Target, an AraC family transcriptional regulator from Pseudomonas (possibly a single domain): MSQDYYFLLMPGFSIMGFVSAVEPLRVANRFGGELYRWHVLSMDGGAVIASNGMSVNADAALESLKKGTTLWVVAGFEPLQFCTPALEHWLRRLDHEGVILGGIDTGSFVLAQAGLL

Starting design, a 94-residue minibinder: GRRVLSMIINSIFDVDDDGEPIFSVTLTLLVNGDRERARDMARQWARILRDYARAIAEENDADYTITVRIIDLNDGEVEEETVDSDDDELDLFD

Structure prediction before any mutation:
């Protein structure tokens, strides 16, 4: 059974931070079968613009996640600019339900805003 | 804080002490006090990175290493272990 990893991309996120985590998952699957699956989330489910201007499509908006899955919050410049109460409530709900939360680049500032550090 | 504050992954093609090609991957986890959570995360991602590094190294007729570093910002302690292409097991931080 494959393992699922979730990446929430905040507006202005670090493309280097994101791809440095996702590309190893993709490459590992190339020779090991479908070991890892990854899912890209955004606040509205639409594409997200990185700090360098590149655009990345999302698979979904802020959805429920299964207990024991990992969510990486990927941020970049001005990480708190786009935090909303809805995002903070969603992150706190995920934490309460047993989702493992972590930051990439400045993602930990988003977790701190939600009271999760 | 029971969170991984930051995960940083870097990789580089280099040469070992004998001048042979080697693909080196470093995983750095910054944490705030919960080292056992960090060690669990390190073990999980070290497996991913070994699969990754093996694929890249084999494609390029090279060896590989995975260095895993956990930095606890509460007390400044650093845990570090290295695994290479000759090791069969990933028994990290045990």
């Amino acid at each position: 059974m494959s393992q699922d990893y979730y990446f929430l991309l905040m507006p202005g996120f670090s493309i280097m931070g994101f791809v440095s985590a996702v590309e190893p998952l993709r490459v590992a699957n190339r020779f090991g079968g479908e070991l890892y699956r990854w899912h890209v989330l955004s606040m509205d489910g639409g594409a997200v613009i990185a700090s360098n201007g590149m655009s990345v499509n999302a698979d979904a908006a802020l959805e429920s996640l299964k207990k024991g899955t990992t969510l990486w919050v990927v941020a970049g410049f001005e990480p708190l600019q786009f935090c909303t109460p809805a995002l903070e409530h969603w992150l706190r709900r995920l934490d309460h339900e047993g989702v493992i939360l972590g930051g990439i680049d400045t993602g930990s500032f988003v977790l701190a805003q939600a009271g999760l550090l | 804080g029971r969170r991984v504050l930051s995960m940083i992954i870097n990789s580089i093609f280099d040469v070992d002490d004998d001048g042979e090609p080697i693909f080196s991957v470093t995983l750095t986890l910054l944490v705030n006090g919960d080292r056992e959570r960090a060690r669990d995360m390190a073990r999980q991602w070290a497996r991913i990175l070994r699969d990754y590094a093996r694929a890249i190294a084999e494609e390029n007729d090279a060896d590989y290493t995975i260095t895993v570093r956990i930095i606890d910002l509460n007390d400044g302690e650093v845990e570090e272990e290295t695994v290479d292409s000759d090791d069969d097991e990933l028994d990290l931080f045990d």

The site is largely hydrophobic. The binder's first strand pairs with the backbone of target Gly103, near target Trp72 and Ile104. Its first helix covers target Tyr5, Tyr36 and a helical stretch from Pro24 to Phe31, while its N-terminal loop forms salt bridges with target Asp95. All structures and binding outcomes are computed predictions, not measurements.

Each candidate edits the baseline, the best design so far. Residues belong to the binder unless identified as the target's.

## Candidate 1: Gly1

The edit is tyrosine in place of Gly1, and the resulting design is predicted to bind about as tightly as the baseline. This terminal loop position trades a faint contact with target Leu117 for one with target Leu116. Glycine stays.

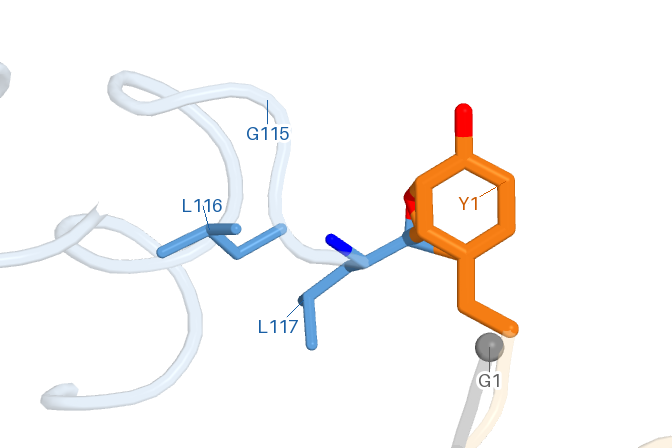
Tyrosine (orange) in place of Gly1 (gray), with target Gly115, Leu116 and Leu117 (blue). The close-ups each come from a single predicted structure, whose polar contacts are dashed; the text counts only contacts that most of the models share.

## Candidate 2: Gln44

With arginine in place of Gln44, the modelled complex is about as tight as the baseline. Packing from this helix position on target Tyr5 gives way to glancing contacts, while Asp51 gains target Phe31. The edit is not kept.

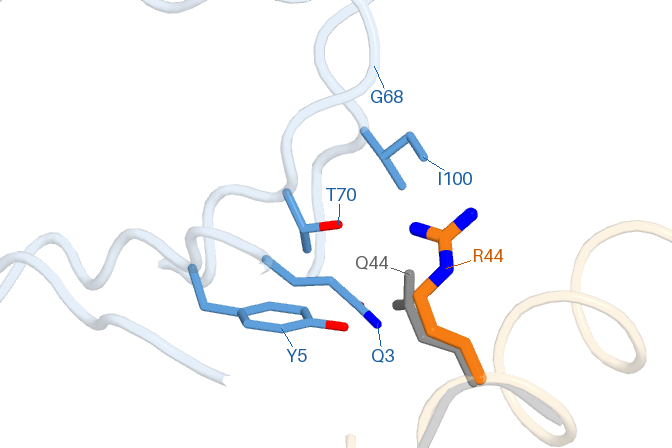
Arginine in place of Gln44, with target Gln3, Tyr5 and Thr70.

## Candidate 3: Ile9

For aspartate in place of Ile9, the prediction is far worse binding. This strand residue shifts its packing from target Ala21 to Ser20, probably putting a charge where a nonpolar group fits. Isoleucine stays.

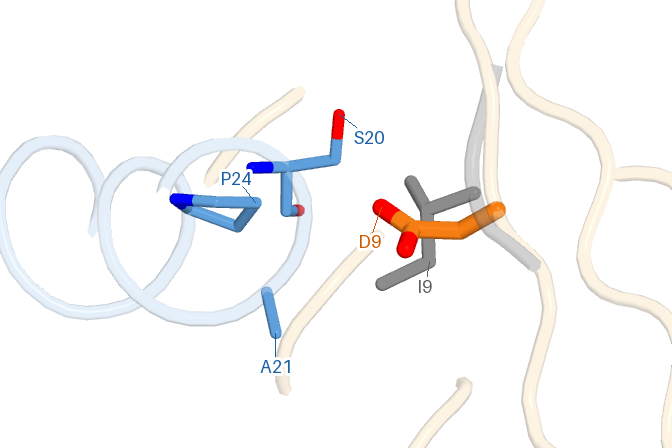
Aspartate in place of Ile9, with target Ser20, Ala21 and Pro24.

## Candidate 4: Arg3

Tyrosine in place of Arg3 is evaluated, and predicted affinity is about unchanged. The loop loses this residue's salt bridge to target Asp95 and hydrogen bond to the target Leu116 backbone, but ring packing on target Leu116 and Leu117 may compensate. Arginine stays.

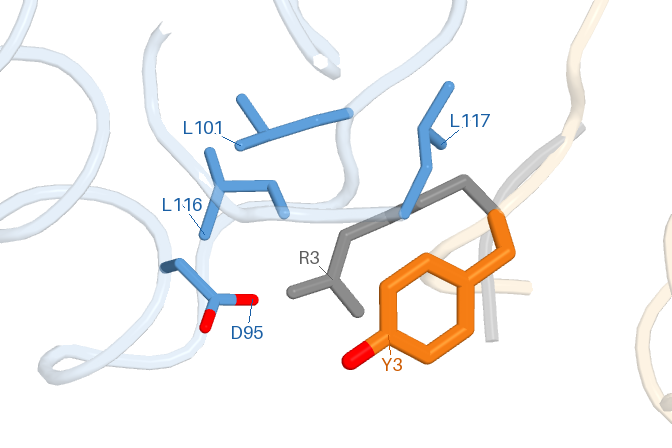
Tyrosine in place of Arg3, with target Asp95, Leu116 and Leu117.

## Candidate 5: Met41 and Ala55

The complex with valine in place of Met41 and glycine in place of Ala55 is predicted to be tighter than the baseline. Both lie in the first helix. Valine still rests against target Trp72, while glycine only grazes target Phe31, where alanine packed. These contacts do not explain the gain, and neither edit is tested alone. Both enter the baseline.

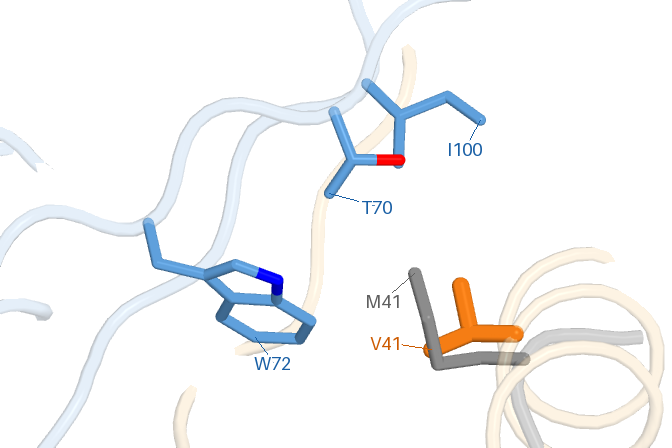
Valine in place of Met41, with target Thr70, Trp72 and Ile100.

## Candidate 6: Ile48 and Tyr52

Serine in place of Ile48 and leucine in place of Tyr52 give far worse predicted binding. In the baseline helix, Ile48 meets target Tyr5, Leu25 and Tyr36, and Tyr52 covers target Pro24 and Val27. The variant cannot be placed reliably, so lost hydrophobic bulk is only a plausible cause. Both edits are dropped.

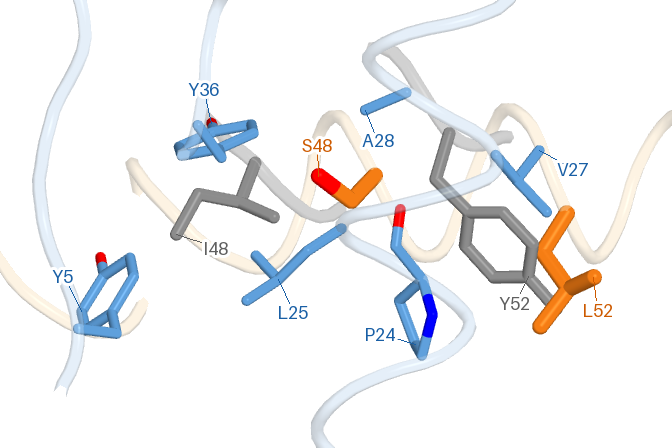
Serine in place of Ile48 and leucine in place of Tyr52, with target Pro24, Leu25 and Val27.

## Candidate 7: Met7 and Ile48

This candidate has valine in place of both Met7 and Ile48, and is computed to be a far looser binder. On the strand, Val7 keeps target Trp72 and the backbone bond to target Gly103 but misses target Ile104. Val48 retains its helix position's partners and adds target Pro24, which tentatively points to position 7 as the cause. Neither is kept.

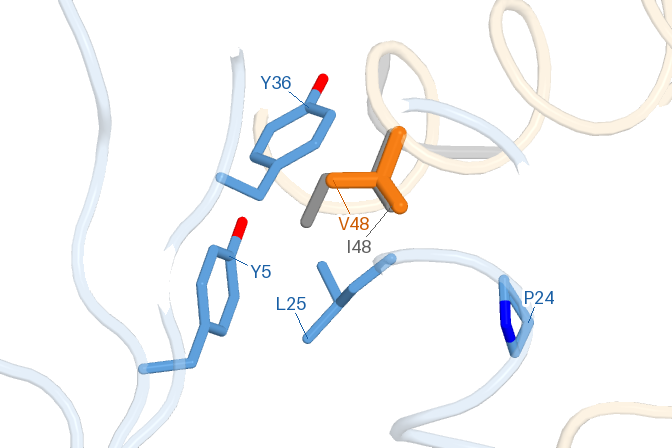
Valine in place of Ile48, with target Tyr5, Pro24, Leu25 and Tyr36.

## Candidate 8: Asp51 and Gly55

With glutamate in place of Asp51 and aspartate in place of Gly55, the modelled complex is far weaker. Glu51 loses the hydrogen bond to target Tyr36 and the packing on target Ala28 and Leu35. Asp55 meets target Phe31, which Glu59 no longer covers. Either acid may suit this nonpolar patch poorly, and both are discarded.

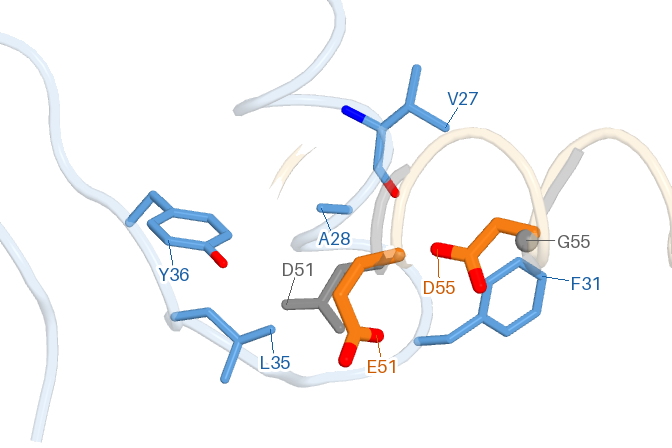
Glutamate in place of Asp51 and aspartate in place of Gly55, with target Ala28, Phe31 and Tyr36.

## Candidate 9: Leu5

For phenylalanine in place of Leu5, expected binding is about the same. This strand residue exchanges target Ser108 and Leu117 for target Trp72 and Gly102, and takes over Val4's backbone bond to target Gly103. Val4 moves to target Leu117, suggesting a strand shift with little net effect. Leucine stays.

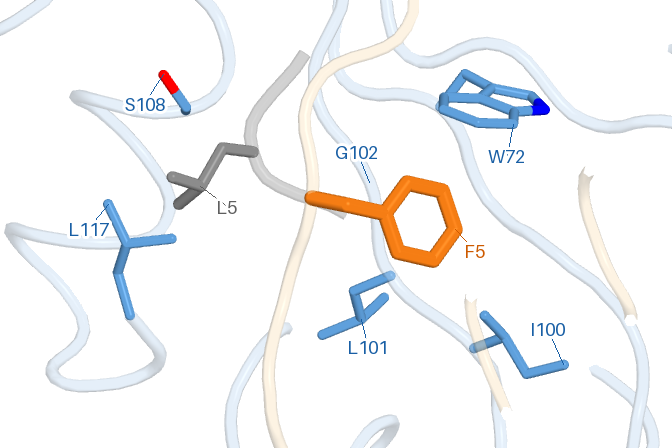
Phenylalanine in place of Leu5, with target Trp72, Gly102, Ser108 and Leu117.

## Candidate 10: Asp61

The edit is glycine in place of Asp61, and the design roughly matches the baseline in predicted affinity. Neither residue makes lasting contact with the target from this loop. The baseline stands.

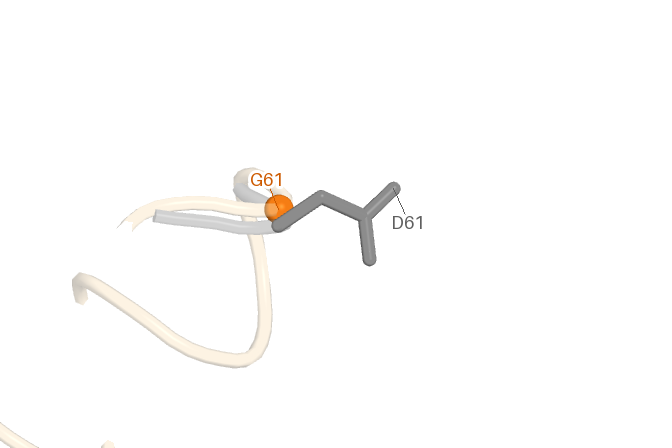
Glycine in place of Asp61, with no target residue near enough to draw.

## Candidate 11: Gly1 and Ile9

The complex with aspartate in place of Gly1 and valine in place of Ile9 is predicted to be far looser. Val9 leaves target Ala21 and merely brushes target Ser20. Asp1 finds no stable partner, Arg3 loses its salt bridge, and Val4 loses target Trp72 and Gly103. Repulsion from target Asp95 or reduced strand packing could be responsible. Neither edit is retained.

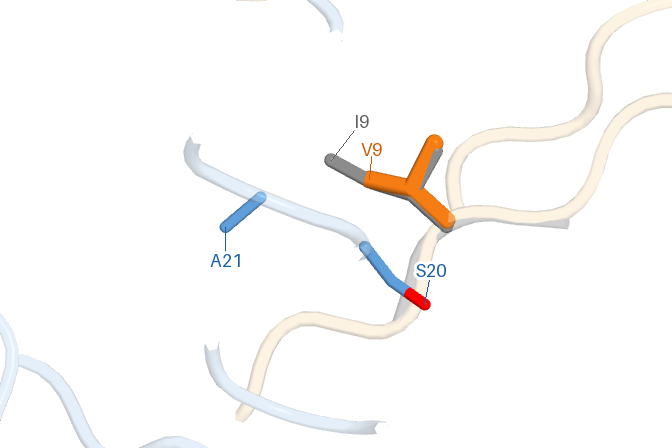
Valine in place of Ile9, with target Ser20 and Ala21.

## Candidate 12: Leu5

Valine in place of Leu5 leaves computed binding about the same. Packing on target Ser108 and Leu117 disappears, and the backbone bond to target Gly103 again passes from Val4 to position 5. This end of the strand appears adaptable. Leucine remains.

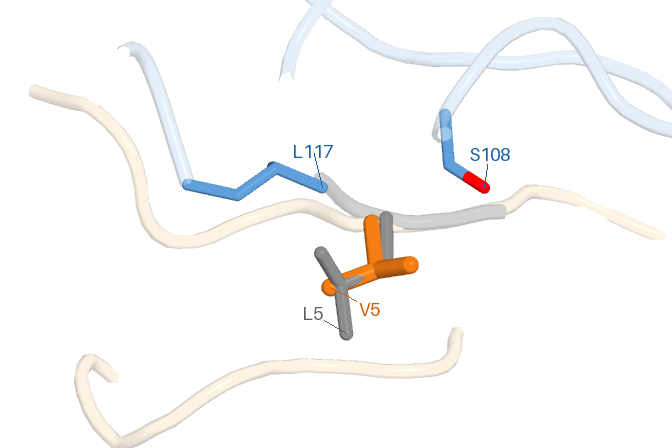
Valine in place of Leu5, with target Ser108 and Leu117.

## Candidate 13: Trp45 and Gly55

Phenylalanine in place of Trp45 is evaluated with tryptophan in place of Gly55, and the result is a far looser predicted binder. Trp45 spans target Tyr5, Ala21, Leu25 and Trp72, while Gly55 sits beside target Phe31. No dependable arrangement emerges for the variant, so lost packing at 45 and crowding at 55 remain conjectures. Both edits are dropped.

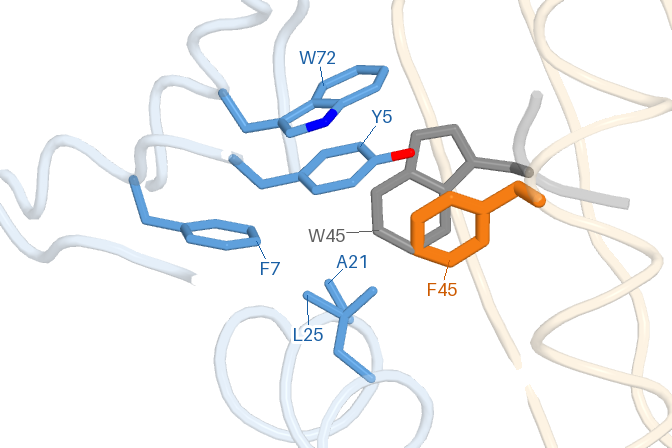
Phenylalanine in place of Trp45, with target Tyr5, Ala21, Leu25 and Trp72.

## Candidate 14: Met7

With valine in place of Met7 alone, the modelled complex is far less tight. Valine keeps target Trp72 but loses target Ile104 and the bond to target Gly103, and Trp45 leaves target Tyr5 and Leu25. Both Val7 candidates miss target Ile104, suggesting that methionine's reach matters. Methionine stays.

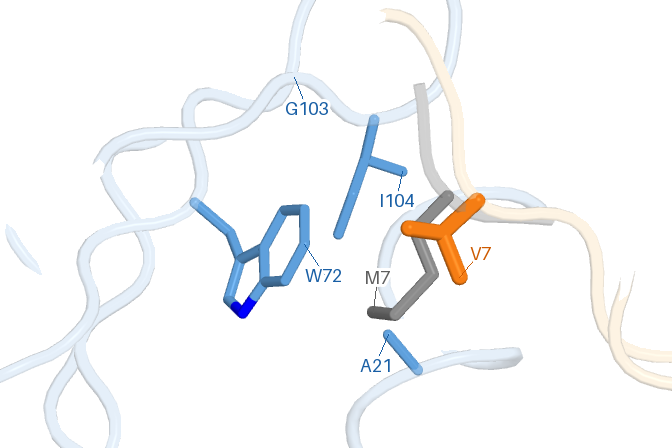
Valine in place of Met7, with target Trp72, Gly103 and Ile104.

## Candidate 15: Asp51

For leucine in place of Asp51, the prediction is better binding. Leucine gives up target Leu35 and the hydrogen bond to target Tyr36, and lies against target Ala28 and Gly32, a surface that plausibly prefers a nonpolar partner. Elsewhere, Leu5 gains a backbone bond to target Gly103, Gln44 a hydrogen bond to target Tyr5, and Ile9 contact with target Ser20. The edit joins the baseline.

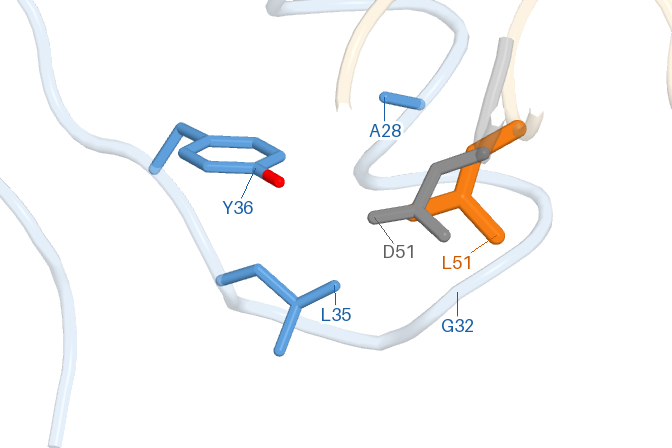
Leucine in place of Asp51, with target Ala28, Gly32, Leu35 and Tyr36.

## Candidate 16: Leu5 and Gln44

The edits are valine in place of Leu5 and phenylalanine in place of Gln44, and the design is expected to bind more loosely. Val5 keeps target Leu117 but loses the bond to target Gly103. Phe44 only skims target Tyr5 and cannot replace glutamine's hydrogen bond. Valine's tolerance on the previous baseline hints at position 44 without isolating it. Neither is kept.

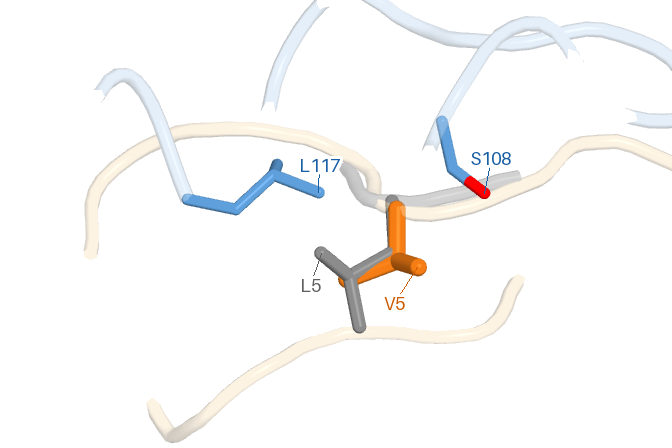
Valine in place of Leu5, with target Ser108 and Leu117.

## Candidate 17: Gln44 and Leu51

The complex with aspartate in place of Gln44 and serine in place of Leu51 is computed to be less tight. Asp44 hydrogen-bonds to target Tyr5 without packing against it, and Ser51 keeps target Ala28 but loses target Gly32. The smaller polar residues probably bury less surface. Both are discarded.

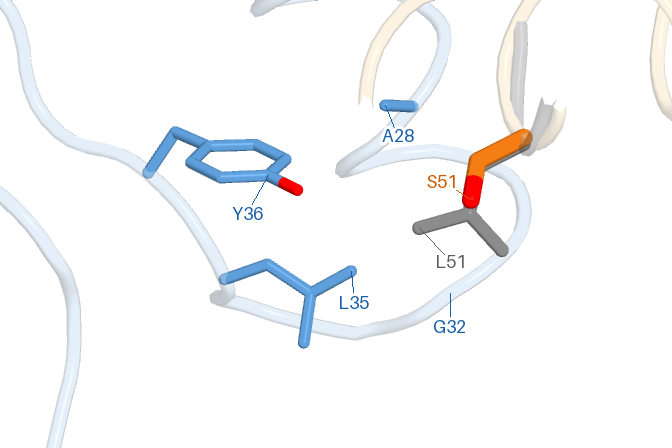
Serine in place of Leu51, with target Ala28 and Gly32.

## Final design

The best design carries valine in place of Met41, leucine in place of Asp51 and glycine in place of Ala55. It is predicted to bind far better than the start, with a confidently modelled interface.

Final sequence: GRRVLSMIINSIFDVDDDGEPIFSVTLTLLVNGDRERARDVARQWARILRLYARGIAEENDADYTITVRIIDLNDGEVEEETVDSDDDELDLFD

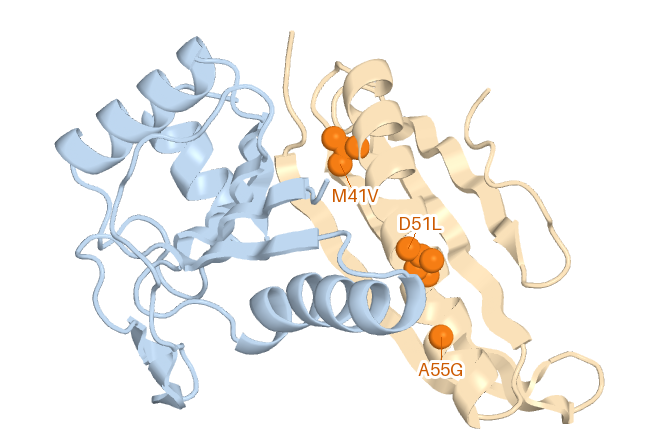
The final complex, with the target pale blue, the binder pale orange and the changed side chains as orange spheres.

## What the predictions favor

The predictions favor a strand paired with target Gly103, carrying long, flexible Met7 near target Trp72 and nonpolar Ile9 against target Ala21. On the helix, they favor aromatic Trp45 and Tyr52 with aliphatic Ile48 over the patch around target Pro24 and Leu25, although that evidence comes from paired edits. Leucine is preferred to aspartate at 51, Val41 and Gly55 help as a pair, and Gln44 offers target Tyr5 both packing and a hydrogen bond.

Positions 1, 3, 5 and 61 tolerate the single edits tried. The predictions argue against valine at 7 and aspartate at 9 and, less directly, against shrinking the helix's aromatic residues or placing a bulky or acidic side chain at 55.